Client: This site on a DUF433 domain-containing protein from Cyanophyceae mixes aromatic side chains with polar groups and a glycine-rich loop. How can a minibinder cover the greasy parts while satisfying the hydrogen bonds around them?

The target is: MNAKLVNSLVQIIESLTPEEQSLLFERLHNNTIQVTPGVCGGQPRIRNTRIPVWTLVAFRQQGADDEELLRNYPTLNPADLSATWLYYEQHREECDRVIASLNEDRDD

The starting binder, 73 residues long, is: SAREESEAIIDRISELLNELFSGKLSPADERRVKRQIRQAAREFIRVKERAGLASAAMRRMARTGKLSFRNAQ

Modelled complex:
Amino acid sequence: MNAKLVNSLVQIIESLTPEEQSLLFERLHNNTIQVTPGVCGGQPRIRNTRIPVWTLVAFRQQGADDEELLRNYPTLNPADLSATWLYYEQHREECDRVIASLNEDRDD
Amino acid sequence: SAREESEAIIDRISELLNELFSGKLSPADERRVKRQIRQAAREFIRVKERAGLASAAMRRMARTGKLSFRNAQ
């Protein structure tokens, strides 16, 4: 289909320094995590799904592994989980605050 | 079906999050919406349990009513 475009992109990528390649791959990985006003309250979510990052993080903190998560969220793939864990490592405090806020038992 | 039920719950949580982060809720309404989100998360786990998909971690979350044990893992 666009093989010439793909070949051109490969040539560009191969001309990058190792530092620039790392930045590019980090940005491509982060494109899996989307923030959209009006979807999931603006929380980071996986691609075009309505599955927020904090949900996957919460299950993992309870001991769920990737295989269990993929079984329970059939719209996801292994790369989605890899992107989620990287995003969490980069945004740990934000995600932890959301999870803690939702667990707050202030009036029940 | 279990898939349809779980997808409906995911959609409901998305709408509850839209409400929660709207900036328009009173403190009482904020507590109500948070409670509804926790209830929806437990329902999601129960749907997965009925389908034979729930893990020990998911069952523990349903029993405790907490979304996580803490970030200490």
């Amino acid at each position: 289909m666009n093989a010439k475009l793909v070949n051109s992109l490969v040539q560009i990528i191969e001309s990058l320094t190792p530092e620039e390649q790392s930045l590019l791959f980090e940005r491509l990985h982060n494109n899996t995590i989307q923030v959209t006003p009006g979807v999931c309250g603006g929380q980071p979510r996986i691609r075009n799904t309505r599955i927020p990052v904090w949900t996957l993080v919460a299950f993992r903190q309870q001991g769920a592994d990737d295989e269990e998560l993929l079984r329970n969220y059939p719209t996801l793939n292994p790369a989605d989980l890899s992107a989620t864990w990287l995003y969490y490592e980069q945004h740990r405090e934000e995600c932890d605050r959301v999870i803690a806020s939702l667990n707050e038992d202030r009036d029940d | 079906s279990a898939r349809e039920e779980s997808e409906a719950i995911i959609d409901r949580i998305s709408e509850l999050l839209n409400e929660l982060f709207s900036g328009k809720l009173s403190p009482a309404d904020e507590r109500r919406v948070k409670r509804q989100i926790r209830q929806a998360a437990r329902e999601f786990i129960r749907v997965k349990e009925r389908a034979g998909l729930a893990s020990a971690a998911m069952r523990r979350m349903a029993r405790t009513g907490k979304l996580s044990f803490r970030n200490a893992q």

Consultant: We can judge that change by change, comparing each variant with the best design so far. Every structure and binding verdict here is computed rather than measured.

Client: Binder R35, in helix 2, has no steady target contact. Does R35Q improve or worsen binding?

Consultant: It worsens predicted binding, and the variant has no reliable pose. It removes a positive charge, but the contacts don't explain the loss.

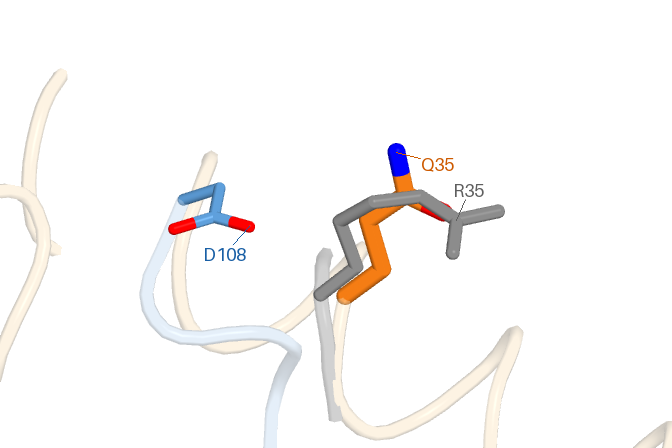
R35Q near target D108, with the old side chain gray, the new one orange and the target's residues blue. Dashes in these pictures mark polar contacts in a single prediction; a bond that most other predictions lack is treated as absent in the text.

Client: L17, in helix 1, rests against target C40 and W54. Would L17I make the binder better?

Consultant: Probably not; it looks worse, and its placement is uncertain. Isoleucine is equally greasy but branches nearer the backbone, so shape may matter here.

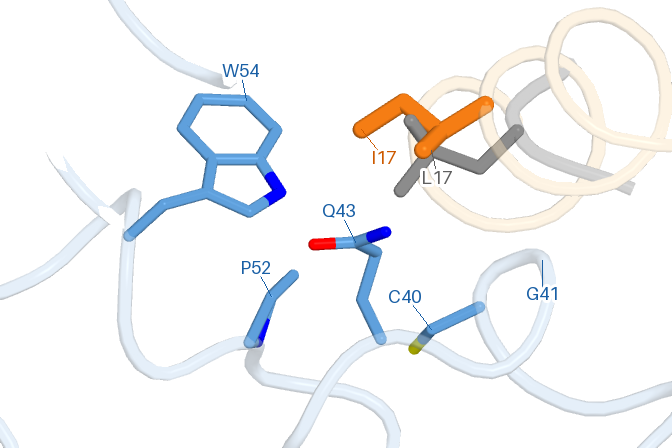
L17I laid onto the earlier pose, with target C40, P52 and W54.

Client: Binder N18 hydrogen-bonds to the backbone of target G38 and G41, and R31 touches target R106 and D107. L67 contacts target W54, L102 and N103, while S68 only grazes the surface. True or false: N18E/R31K/L67Y/S68Q would favor binding.

Consultant: False; it is predicted to disfavor binding, with no dependable pose. Glutamate cannot donate asparagine's hydrogen bonds, which is one possible cause among four changes.

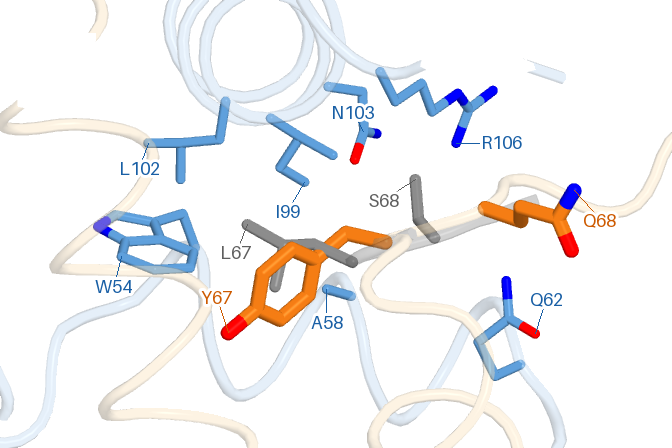
L67Y and S68Q with target W54, Q62, L102 and N103.

Client: I'm tempted to drop R31E/M58A/L67V/F69I. Besides R31 and L67, it alters M58, which lies against target F59 and N72, and F69, against target Q62. Would I miss a better binder?

Consultant: No, drop it; predicted binding declines and no clear pose emerges. Smaller side chains may leave the target's hydrophobic surface poorly covered, though the charge reversal could also contribute.

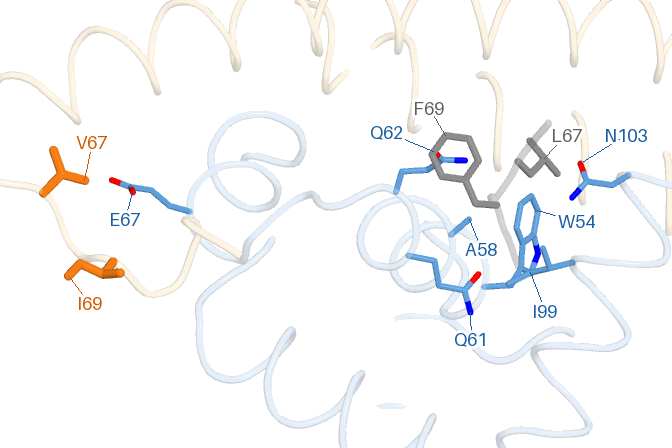
L67V and F69I laid onto the earlier pose, with target W54, Q62 and N103.

Client: My supervisor asks about A57E. That helix 3 alanine sits against target Q62, G63 and A64. Is the variant a better binder?

Consultant: No, it is modelled as poorer, without a trustworthy placement. A long, charged side chain probably fits badly so close to the target.

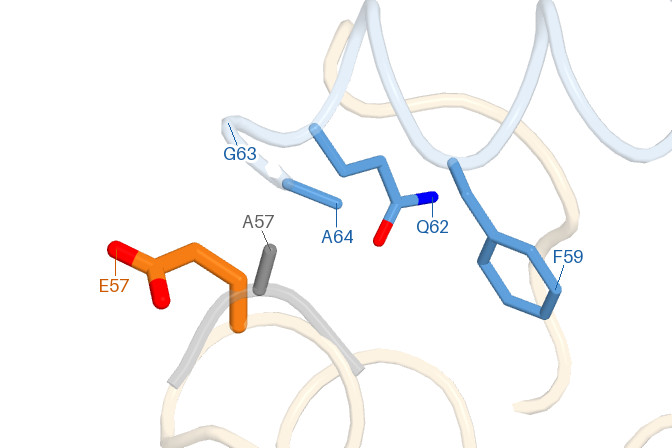
A57E with target Q62, G63 and A64.

Client: In helix 2, F44 touches target F59 and Y73, and K48 hydrogen-bonds to the backbone of target N72. Binder loop residues G65 and R70 make little or no contact. F44V/K48I/G65S/R70E: good idea or bad?

Consultant: Bad idea; computed binding drops, and the pose is unresolved. Losing an aromatic ring and a hydrogen-bond donor could account for it.

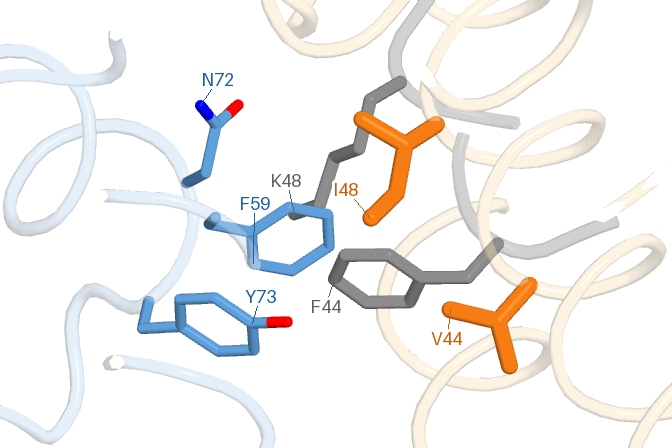
K48I and F44V with target F59, N72 and Y73.

Client: Can you tell me whether N18V, at the helix 1 position bonded to target G38 and G41, helps or hurts?

Consultant: It hurts predicted binding and leaves no reliable pose. Valine's side chain cannot hydrogen-bond, which suggests that the amide's grip on this loop matters.

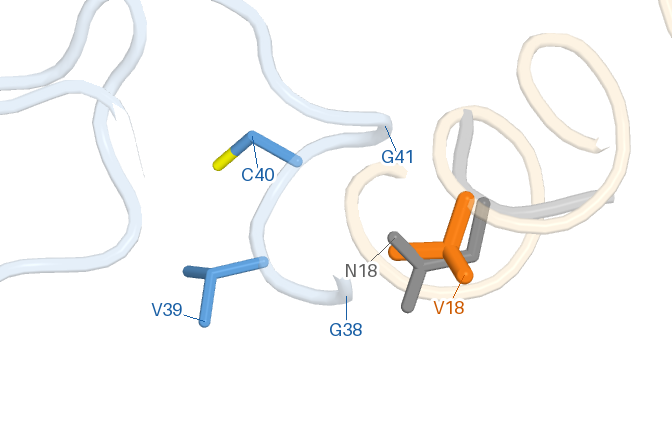
N18V laid onto the earlier pose, with target G38 through G41.

Client: Would A57Q/L67Q/N71Y/Q73Y be better? A57 meets the target around G63, L67 covers target W54 and L102, and the binder's tail residues N71 and Q73 just brush target Q61.

Consultant: Probably not; the prediction is worse, with no settled placement. Crowding at binder position 57 or polarity at 67 may be responsible, but neither change is isolated.

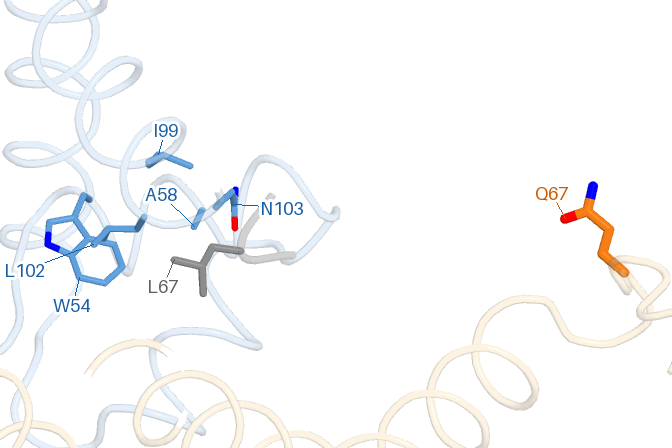
L67Q laid onto the earlier pose, with target W54, L102 and N103.

Client: True or false: N18Y/F21V/R38M/A57Y would favor binding. Along with N18 and A57, it replaces F21, against target G41 and Q43, and R38, bonded to the backbone of target L102 and E104.

Consultant: False; expected binding falls, and the new contacts are uncertain. Disrupted hydrogen bonds and a bulky ring in place of alanine are plausible causes.

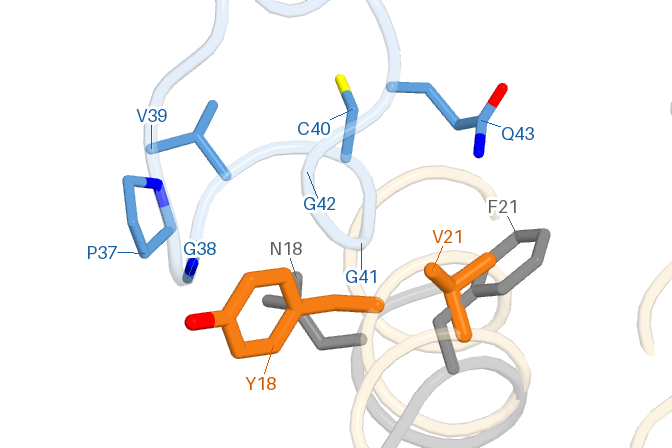
N18Y and F21V laid onto the earlier pose, with target G38, G41 and Q43.

Client: I'm inclined to skip F21Y, which adds only a hydroxyl to the helix 1 ring touching target G41 and Q43. Would I miss anything?

Consultant: Yes, keep it; predicted binding is far better, making this the best design so far. Y21 retains both contacts. Elsewhere, binder S68 gains contact with target I99 and binder R70 forms a salt bridge with target D96, while binder R31 leaves target D107. The hydroxyl may suit this polar edge, but no new hydrogen bond from it appears, so the size of the gain is not well explained.

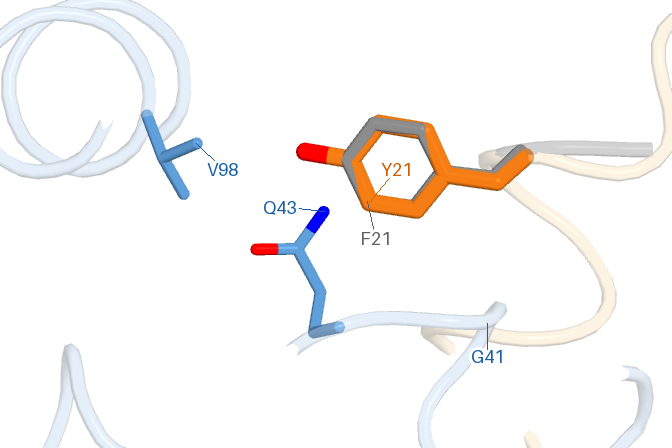
F21Y with target G41, Q43 and V98.

Client: With Y21 in place, is the A41M version a better binder? That helix 2 alanine has no steady target contact.

Consultant: Yes, it is predicted to be better, and it carries forward. Methionine reaches target W54, T55 and F59, probably filling hydrophobic space that alanine leaves empty. Binder L53, K66 and F69 gain contacts with target R71, R106 and I99, respectively, while the new S68 and R70 interactions disappear.

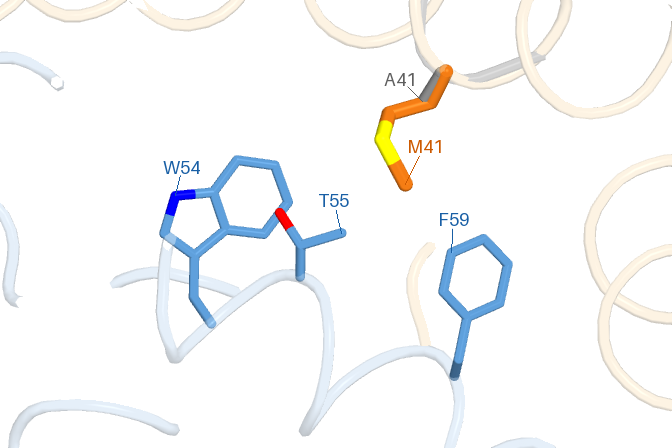
A41M with target W54, T55 and F59.

Client: E7L/F44Y/I45V/K48I: good idea or bad? E7 grazes target T75, F44 and I45 share target F59, and K48 bonds to target N72.

Consultant: Bad idea; modelled binding drops sharply. Binder L7 makes no steady contact. Y44 and V45 keep their packing partners, and Y44 adds a bond to the backbone of target N72. However, binder positions 48 and 53 both lose their hydrogen bonds to that residue, which may outweigh the addition.

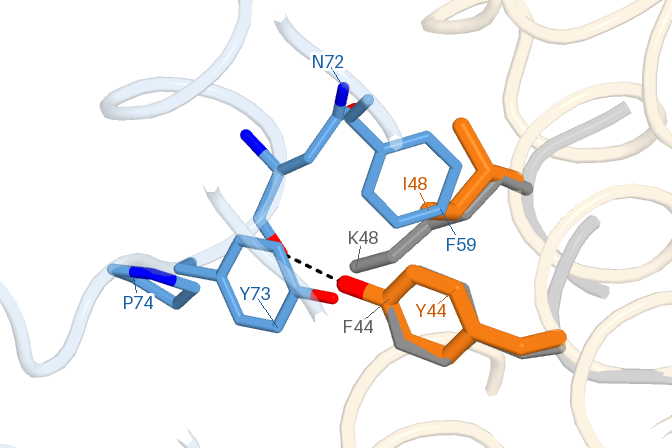
F44Y and K48I with target F59, N72 and Y73.

Client: A56, in helix 3, hardly reaches target E68. Does A56E improve or worsen binding?

Consultant: Neither; the prediction looks neutral, so alanine stays. The glutamate has no steady contact and presumably faces solvent, unlike the closely packed position next door.

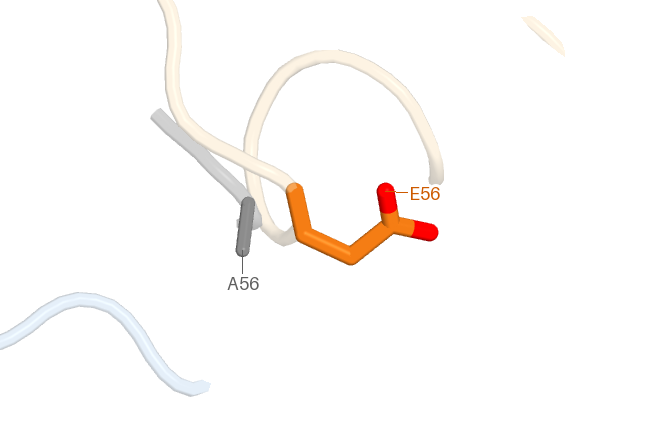
A56E, with no target residue close enough to draw.

Client: Would S14M/N18W/K34H/R60L improve the binder? All four original residues hydrogen-bond to target backbone: S14 at C40, N18 at the glycine-rich loop, K34 at S101 and R60 at Q62.

Consultant: Probably not; it looks far worse, with no credible pose. Replacing so many donors, while adding bulk beside the loop, likely spoils the polar fit.

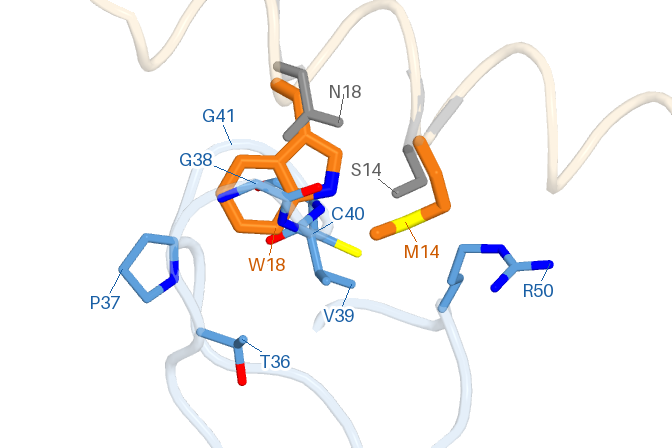
N18W and S14M laid onto the earlier pose, with target G38, C40 and R50.

Client: Binder E30 and R59 lack steady contacts. In its last loop, K66 bonds through its backbone to target Q62 and sits near the like-charged target R106, while F69 touches target Q61, D96, I99 and A100. True or false: E30R/R59L/K66R/F69P would favor binding.

Consultant: True, by prediction, and all four changes carry forward. R66 keeps the backbone bond and no longer lies against target R106. P69 rests on target Q61 and Q62, giving up a backbone bond to Q61. Less repulsion or a stiffer loop might help, but no single change can take the credit.

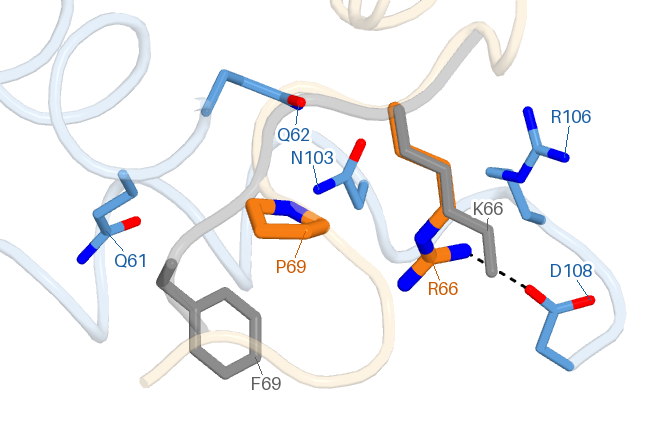
F69P and K66R, with the old binder laid onto the new pose beside target Q61, Q62 and R106.

Client: I'm tempted to drop K48R, since lysine already bonds to the backbone of target N72. Would I lose a better binder?

Consultant: No, it is expected to bind about the same, so lysine stays. Arginine hydrogen-bonds to target N72 and the backbone of target R71, apparently an even trade.

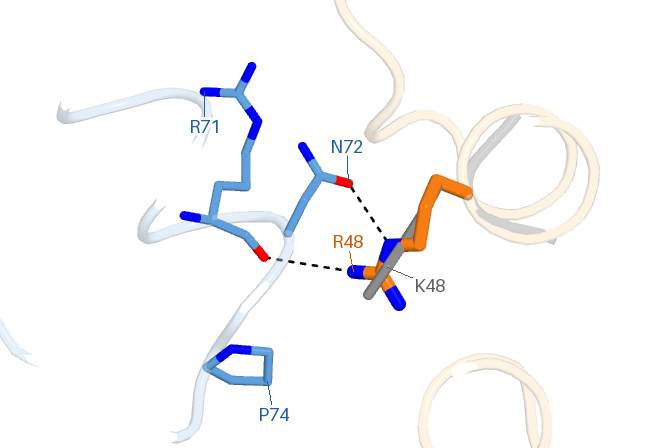
K48R with target R71, N72 and P74.

Client: Is S14F/L17V/M58Y/S68Y better than the best design so far? S14 and L17 flank target C40, M58 meets target F59 and N72, and S68 makes only glancing contacts.

Consultant: No, it is predicted to be far poorer. Binder F14 touches target V39, C40 and R50 but lacks serine's hydrogen bond, and N18 trades its bond to target G38 for one to C40. V17 keeps its partners, Y68 remains peripheral, and Y58 has no steady contact. A disturbed fit at the loop and lost methionine packing may both count.

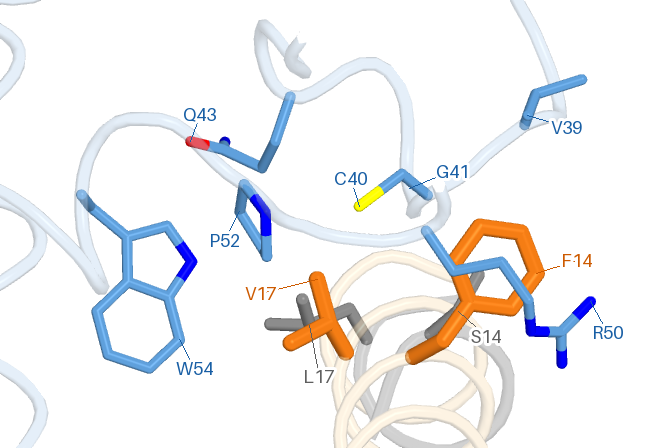
S14F and L17V with target V39, C40, R50 and W54.

Client: I13, in helix 1, only skims target W54. I13Q: good idea or bad?

Consultant: Neither, really; computed binding holds steady, and isoleucine stays. Glutamine skims the same ring, so little seems to depend on this contact.

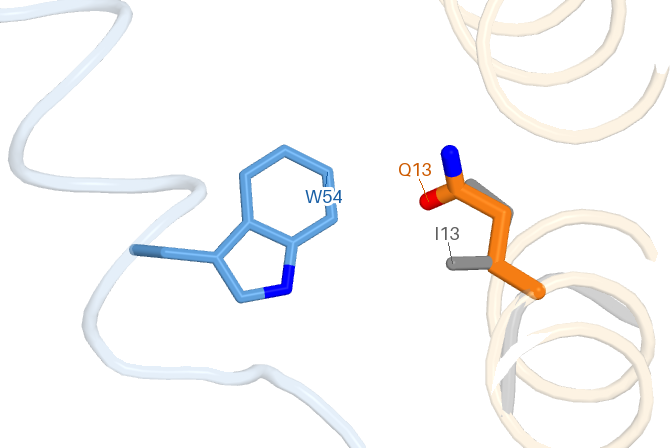
I13Q with target W54.

Client: E49, in helix 2, has no steady partner on the target. Does E49A help or hurt?

Consultant: Neither; it is predicted to be neutral and is not adopted. Alanine also stays clear of the target, which probably explains the tolerance, although binder P69 loses contact with target Q62.

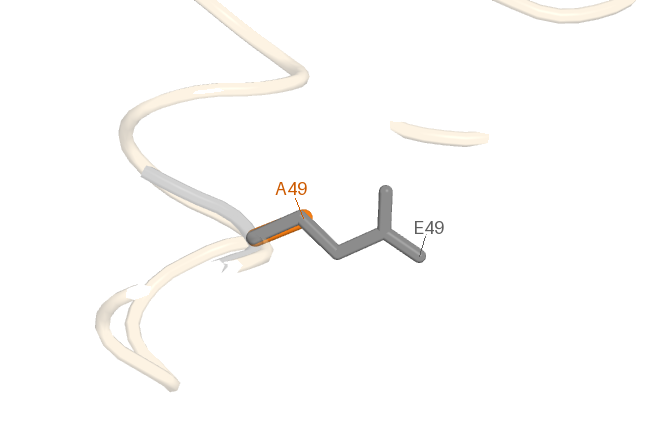
E49A, with no target residue near enough to show.

Client: Which design is best overall?

Consultant: The one carrying F21Y/E30R/A41M/R59L/K66R/F69P. It is predicted to bind far better than the start, with a confidently modelled interface.

Its sequence is: SAREESEAIIDRISELLNELYSGKLSPADRRRVKRQIRQAMREFIRVKERAGLASAAMLRMARTGRLSPRNAQ

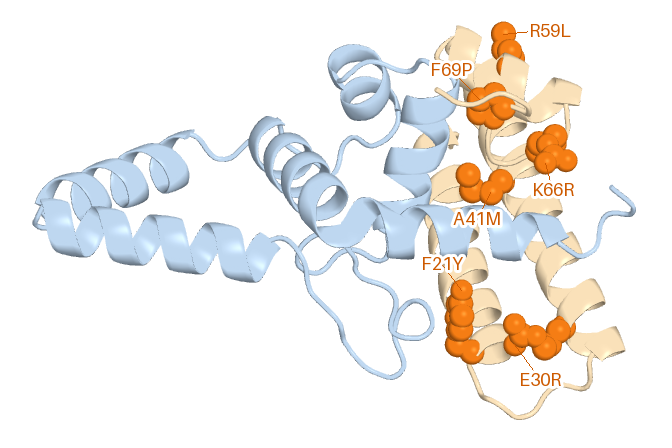
The final complex, with the target pale blue, the binder pale orange and side chains that differ from the start as orange spheres.

Client: So what does this target want from a binder?

Consultant: The predictions favor hydrophobic cover over target W54, F59 and Y73, supplied by binder I10, L17, I37, M41, F44, I45, M58, M61 and L67. Reach and shape both count: methionine does better than alanine at 41, and leucine better than isoleucine at 17.

Around that center, they favor tyrosine at binder position 21 and hydrogen-bond donors facing the target's backbone: compact S14 and N18 at the glycine-rich loop, plus K34, R38, R60 and either lysine or arginine at 48. Only N18 has its donor removed in a single change, so the case for the others is less direct. Likewise, binder R30, L59, R66 and P69 are supported only as a set.

The predictions argue against bulky replacements at binder positions 14, 18 and 57, and against variants that strip away central packing or the bonds to target N72. Positions 13, 49 and 56 tolerate the changes tried, but R35Q warns that even a residue without steady contacts can matter to predicted binding.